Interviewer: The target is a glutaredoxin family protein from an unclassified Saccharopolyspora: MSEQPGSGHAVTVLVREQCHLCDEAVAAVREICSELGARCTTEDVDADAEQRAEYGDRVPVILVDGAEHGFWKVEPARLRAALQR

The starting antibody Fv, with heavy chain (HC) and light chain (LC) each numbered sequentially: VH: DVQLQESGPSLVKPSQTLSLTCSVTGDSIESDGWSWIRKFPGNRLEYMGYVFSDGRTRYNPSLKSRISITRDTSKNQYYLDLNSVTTEDTATYYCANSYEEYWGQGTLVTVSA VL: DIVLTQSPATLSVTPGNSVSLSCRASQSLRDMLHWYQQKSHESPRLLIKFVDFRDSGIPSRFSGSGSGTDFTLSINSVETEDFGMYFCQQLMSVPYTFGGGTKLEIK

Predicted starting complex, target first:
Amino acid sequence: MSEQPGSGHAVTVLVREQCHLCDEAVAAVREICSELGARCTTEDVDADAEQRAEYGDRVPVILVDGAEHGFWKVEPARLRAALQR
Amino acid sequence: DVQLQESGPSLVKPSQTLSLTCSVTGDSIESDGWSWIRKFPGNRLEYMGYVFSDGRTRYNPSLKSRISITRDTSKNQYYLDLNSVTTEDTATYYCANSYEEYWGQGTLVTVSA
Amino acid sequence: DIVLTQSPATLSVTPGNSVSLSCRASQSLRDMLHWYQQKSHESPRLLIKFVDFRDSGIPSRFSGSGSGTDFTLSINSVETEDFGMYFCQQLMSVPYTFGGGTKLEIK
């Protein structure tokens, strides 16, 4: 069994409708995830009351493997490092 | 490329409202979030609050009912209103973008009778 | 609010020597910590994002380390333009508080 780059990592971007920073973050995350072979999904923060309460003030929120990695903007070197661990 | 410049009065009397403007050039204020930070005598920095790219605001609880941050996207400006000031509000006020990557030059506001 | 305690309050150093500045948090920040420099009569300048990622244009003699509650800014071979105030800021929760600062001055 060989390890594959990014095969165990999933990135979720919590977003809101009509959110310019969300659109930029999703684009950056998708590019990096495609490069490294990680899964990328988006979720509407307002569709779940608990997510809205926890994260809504800080969208876009980037989760790596379910844990908060960052918010508002994607730092490419930092995200790459997280996905290559 | 992005520049921020604070403007407003340098002297405000106690109990009045301190009102400042931040003018942003080099990008649209709808493309980022924007904050106000102040530095007191003695070099203490205080994060006051922000307005996000979608217009939502979040304030430091210590300032809660006294602070309002608003914006005018047609002028590419955002504003600080701080009500009921006292001499303890004397500080240099800065505007900044999200993550405080870009800062204005700062404007000293003195609150004195 | 999350309290950030910076030490020492003042650090005197001869140019060419190296220094370390401490920032300690009242609760875990994981890696949600930034460092700023403010020289006399200037606005603060972002140095380091998220503990150890230098902002664009920041000289490599600046580096950061730490995690959780204990963080360090290191300056190798201090230059005369490095004297001034240094602040840490947490980005874990609002208000995004700053530390009290460390003044770096010539010995």

Designer: Every structure and outcome here is a computer prediction, with no laboratory measurement behind it.

Interviewer: The first mutant combines HC F52E, LC F50Y and LC F53L. The old phenylalanines touch target L21/V59/W72, E75/R78 and A77/R78, respectively. Is binding better?

Designer: No, it's predicted to be far worse, with no reliable docked arrangement. Putting a charge among hydrophobic target residues may be costly, but the mutations can't be separated.

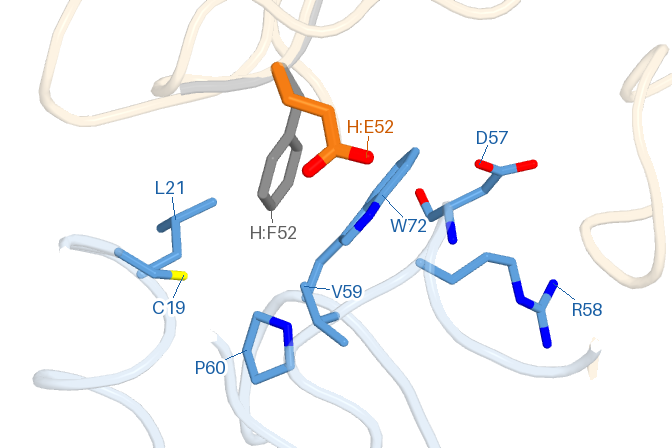
HC F52E overlaid on the earlier pose near target L21, V59 and W72, with the old side chain gray, the new one orange and the target blue. These views use one predicted model apiece and draw its polar contacts as dashes; the text counts only contacts that most of the models share.

Interviewer: LC M32 rests against target E68. Does M32F make the association less stable?

Designer: No, the modelled association becomes more stable. The phenylalanine keeps E68 and reaches target H69 and F71, probably because a broad ring covers this strand better than a slender methionine. This becomes the parent sequence.

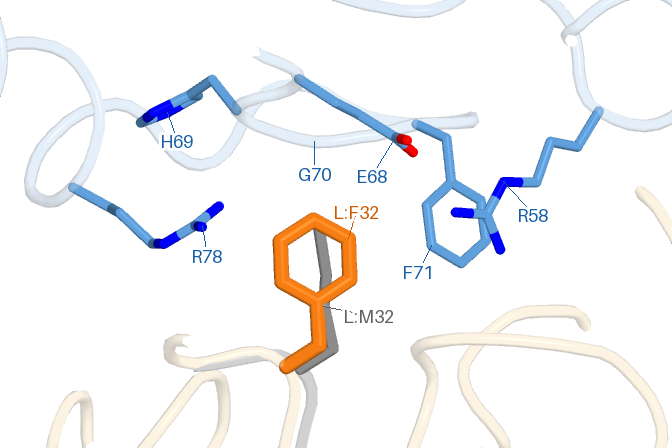
LC M32F beside target E68, H69 and F71.

Interviewer: Next come HC F52Y, at the L21/V59/W72 patch, LC F32M, undoing that last mutation, and LC V51A, which has no steady target contact. Would this mature affinity?

Designer: No, predicted affinity erodes sharply, and no convincing pose emerges. Giving up the LC F32 ring plausibly contributes, though this doesn't tell us what either other mutation does alone.

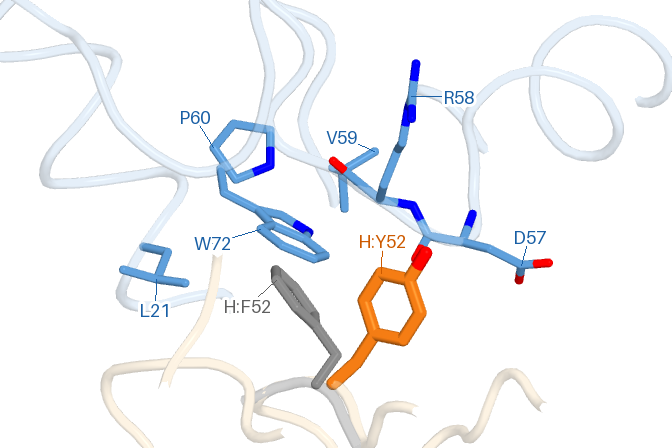
HC F52Y overlaid on the earlier pose near target L21, V59 and W72.

Interviewer: HC S31 touches target H20, LC F32 the E68 strand, and LC F53 target A77 and R78. Does combining HC S31V with LC F32E and F53D favour binding?

Designer: It strongly disfavours it in the prediction, leaving the placement uncertain. Both rings become small acids, probably sacrificing contact surface, and LC E32 might also repel target E68.

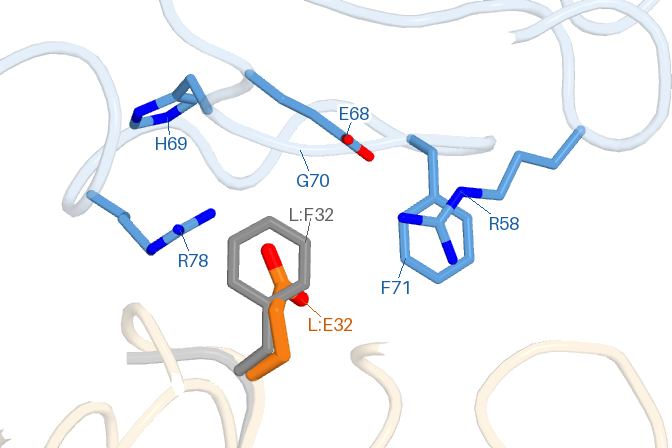
LC F32E overlaid on the earlier pose near target E68, H69 and F71.

Interviewer: Now HC S31L, by target H20, with HC Y50L and LC L91F. HC Y50 hydrogen-bonds to target D57's backbone and touches W72; LC L91 meets F71 and bonds through its backbone to target R58. How does this stack up?

Designer: Far behind the parent sequence on predicted binding, again without a trustworthy pose. Leucine cannot make the tyrosine's hydrogen bond, and the added ring may crowd F71, but both explanations are guesses.

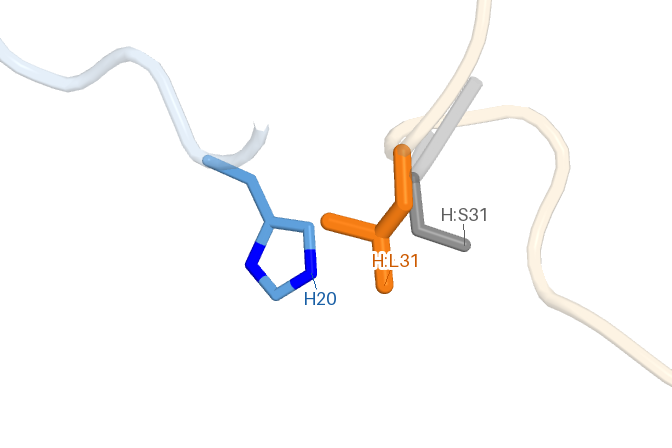
HC S31L overlaid on the earlier pose near target H20.

Interviewer: HC G33 grazes target L21, HC F52 sits against L21, V59 and W72, and HC S53 now has no steady partner. Is binding better after G33V, F52Y and S53L?

Designer: Better, yes, as modelled, and all are carried forward. HC V33 meets target W72, and HC L53 covers C19 and L21. HC Y52 lies against D57 and hydrogen-bonds to V59's backbone, although HC E101 loses its salt bridge to target K73. The new aliphatic groups may take over the hydrophobic patch while tyrosine finds a polar partner. That would help explain why F52Y fares differently in this company.

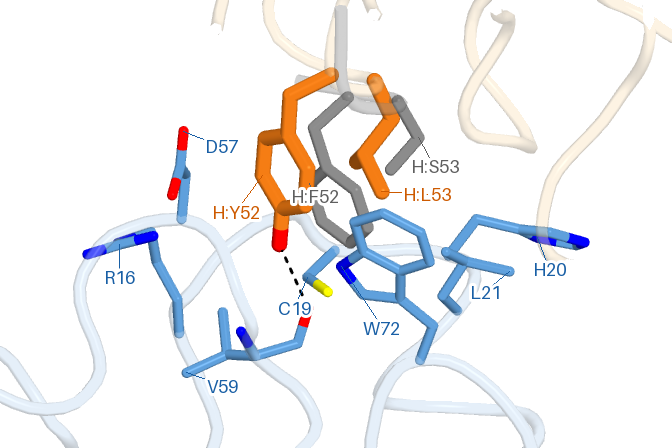
HC F52Y and S53L near target C19, L21, D57 and V59.

Interviewer: Take HC Y99F with LC D31N and F32L. HC Y99 touches target F71 and W72, bonding to F71's backbone. LC D31 pairs with target R78, and LC F32 spans E68 through F71. Is the association less stable?

Designer: Yes, much less, by prediction. HC F99 keeps its neighbours without the hydrogen bond, LC N31 loses the salt bridge, and LC L32 only brushes E68. The lost strand coverage is a likely contributor, though it isn't isolated.

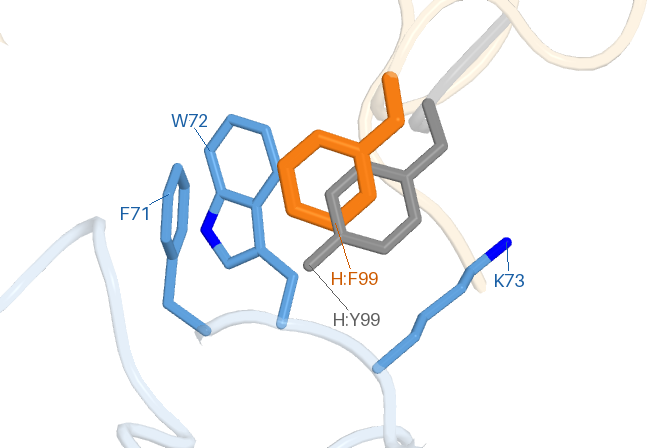
HC Y99F beside target F71, W72 and K73.

Interviewer: LC F50 leans on target R78. Would F50L alone count as affinity-maturing?

Designer: No, it erodes computed affinity. Leucine still touches R78, and salt bridges even appear elsewhere. An aromatic face probably suits arginine's flat, charged end better than a branched side chain does.

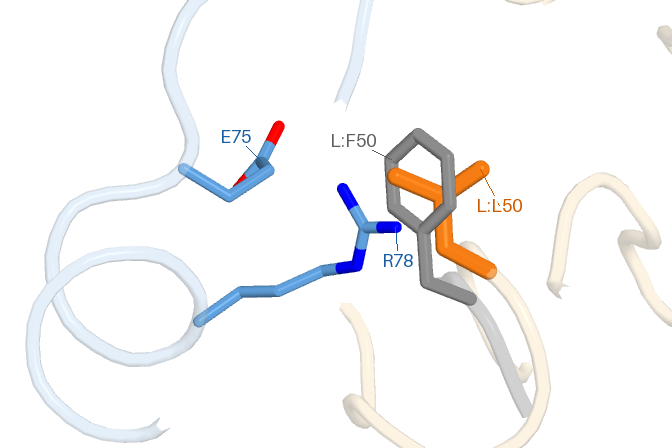
LC F50L near target E75 and R78.

Interviewer: HC S98 touches target W72 and hydrogen-bonds to K73. Does S98L favour binding or disfavour it?

Designer: The prediction disfavours it. Leucine contacts both residues but cannot make the hydrogen bond, which suggests that a small polar group is worth more here than extra hydrophobic bulk.

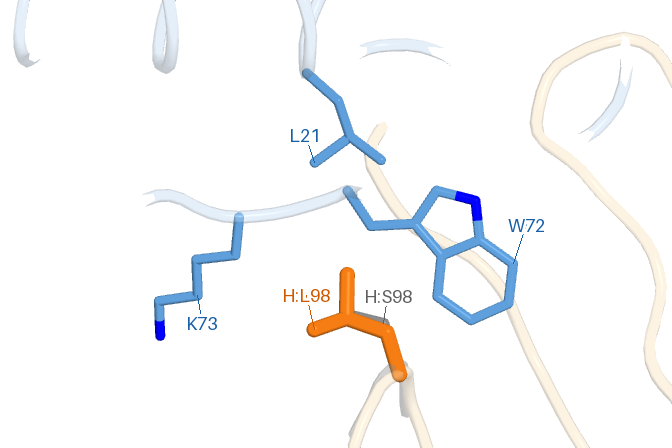
HC S98L beside target W72 and K73.

Interviewer: How does HC S31Y with HC Y99L and LC V94H compare? HC S31 touches target H20, HC Y99 has its F71 and W72 contacts and backbone bond, and LC V94 has no steady partner.

Designer: It's predicted to be ahead, and becomes the parent sequence. HC Y31 stays on H20, HC L99 touches F71, W72 and now K73, and LC H94 remains unengaged. HC Y52 also gains a hydrogen bond to target R16. Better surface fit may explain it, without any mutation earning sole credit. Evidently the bond from HC Y99 is dispensable here.

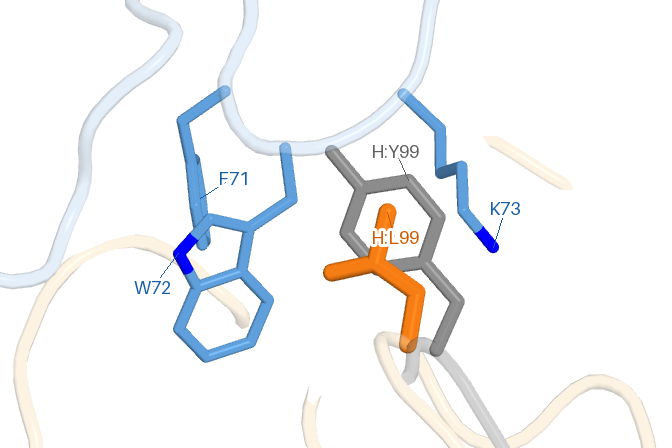
HC Y99L beside target F71, W72 and K73.

Interviewer: HC R58 forms a salt bridge with target D57, HC S98 bonds to K73, and LC F53 covers A77 and R78. Is binding better after HC R58H, HC S98I and LC F53E?

Designer: No, it's modelled as far worse. HC H58 merely touches D57, HC I98 keeps only W72, and LC E53, though still against R78, sits near the like-charged target E75. HC D32's bridge to K73 and HC Y50's bond to D57 also go. The combined polar losses and repulsion are the likely cause.

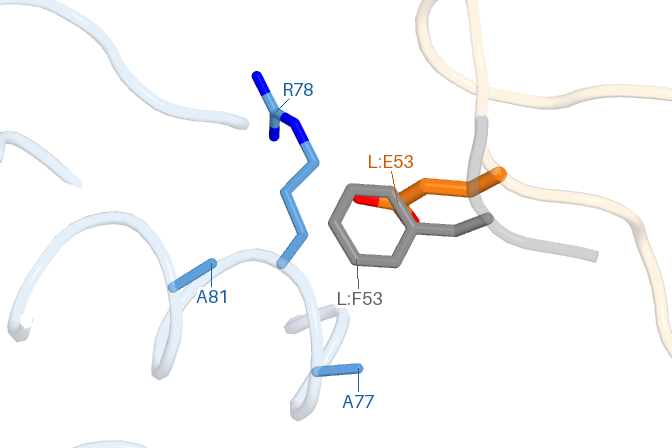
LC F53E near target A77, R78 and A81.

Interviewer: HC Y31 touches target H20, while LC F50 and F53 flank R78, reaching E75 and A77 respectively. Do HC Y31L, LC F50I and LC F53V destabilize the association?

Designer: Yes, predicted stability drops steeply. HC L31 retains H20, but the smaller LC residues hold only R78. Together with F50L, this suggests the helix prefers broad aromatic cover.

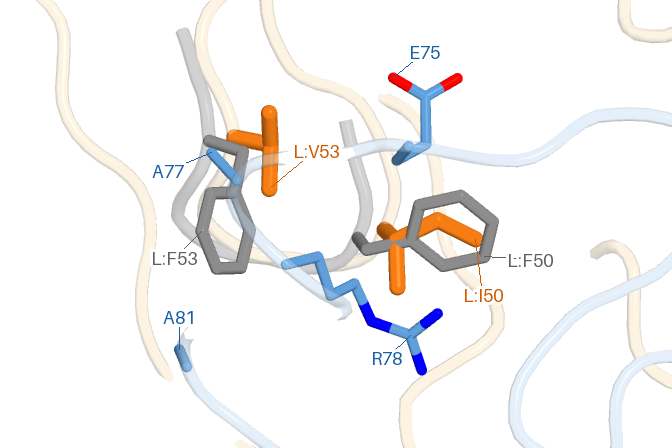
LC F50I and F53V near target E75, A77 and R78.

Interviewer: What about HC Y31R, at target H20, with HC R56S and LC D31E? HC R56 touches target D57 near the like-charged R16, and LC D31 pairs with R78. Does affinity mature?

Designer: No, computed affinity stays about flat, so the parent sequence stands. HC R31 keeps H20, and LC E31 keeps the salt bridge. HC S56 loses both the D57 contact and the possible repulsion, which may cancel out.

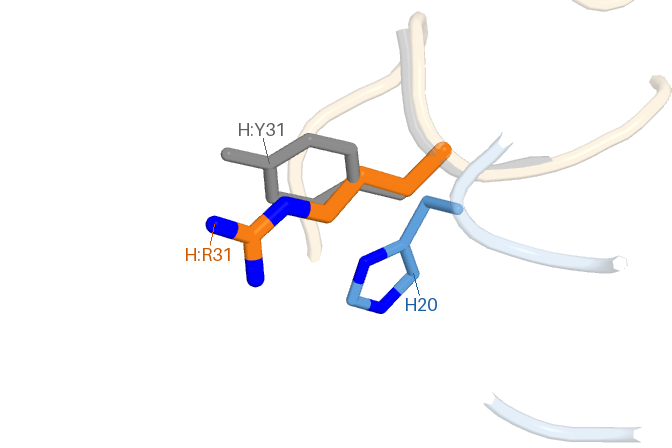
HC Y31R beside target H20.

Interviewer: HC Y50 bonds to target D57 and touches W72, LC F32 covers H69 through F71, and LC Y96 meets F71 and W72. Do HC Y50M, LC F32K and LC Y96L favour binding?

Designer: They're predicted to disfavour it heavily. HC M50 keeps D57 without the bond, LC L96 loses steady contact, and LC K32 leaves the strand and lies near the positive target R78. Stripping the rings from around F71 and W72 probably undermines the interface's core.

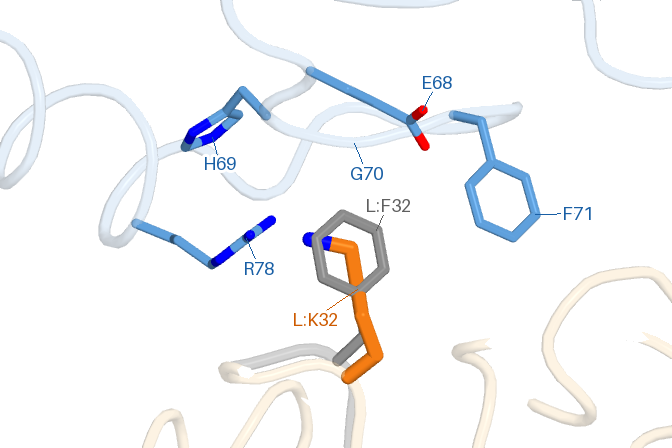
LC F32K near target H69, F71 and R78.

Interviewer: HC T57 only skims target D57. Where does T57R stand against the parent sequence?

Designer: Roughly level in the prediction, so it isn't kept. Arginine also just skims D57 and forms no salt bridge. An opposite charge nearby seems to offer little unless it can engage.

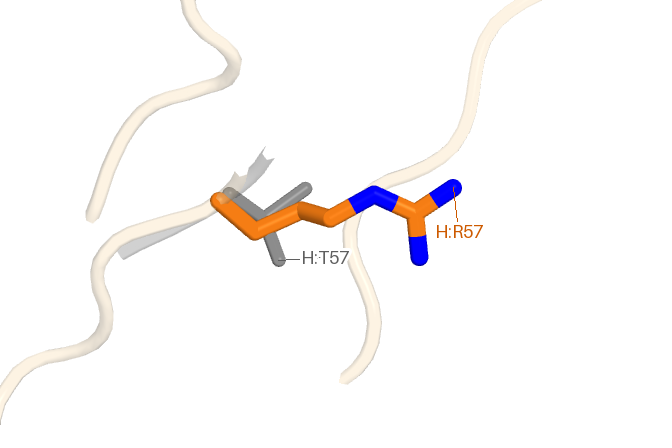
HC T57R, with no target residue close enough to be drawn.

Interviewer: Which design is best overall?

Designer: The one carrying HC S31Y, G33V, F52Y, S53L and Y99L, plus LC M32F and V94H. It has a confidently modelled interface and is predicted to bind far better than the start.

Its sequence is: VH: DVQLQESGPSLVKPSQTLSLTCSVTGDSIEYDVWSWIRKFPGNRLEYMGYVYLDGRTRYNPSLKSRISITRDTSKNQYYLDLNSVTTEDTATYYCANSLEEYWGQGTLVTVSA VL: DIVLTQSPATLSVTPGNSVSLSCRASQSLRDFLHWYQQKSHESPRLLIKFVDFRDSGIPSRFSGSGSGTDFTLSINSVETEDFGMYFCQQLMSHPYTFGGGTKLEIK

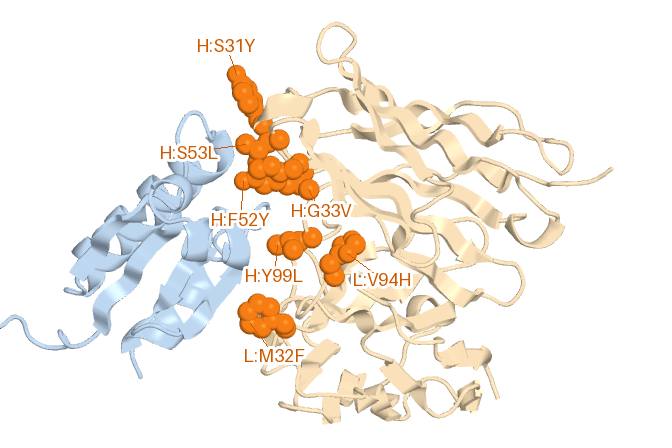
The final complex, with the target pale blue, the binder pale orange and side chains that differ from the start as orange spheres.

Interviewer: So what does this target want from a binder?

Designer: The predictions favour hydrophobic cover for target F71 and W72, from LC F32 and Y96 and HC V33, Y50 and L99, with HC L53 over C19 and L21. They favour aromatic rings at LC 50 and 53 around target R78, and tyrosines at HC 50 and 52 that hydrogen-bond around target D57 and V59. HC 98 does best as a small polar partner for K73.

The best design also pairs HC D32 with target K73, HC R58 with D57, LC D31 with R78 and LC K49 with E75. HC 31 and 57 look more tolerant. Avoid shrinking the LC rings or swapping contact aromatics for charged residues, remembering that much of this evidence comes from combined mutations.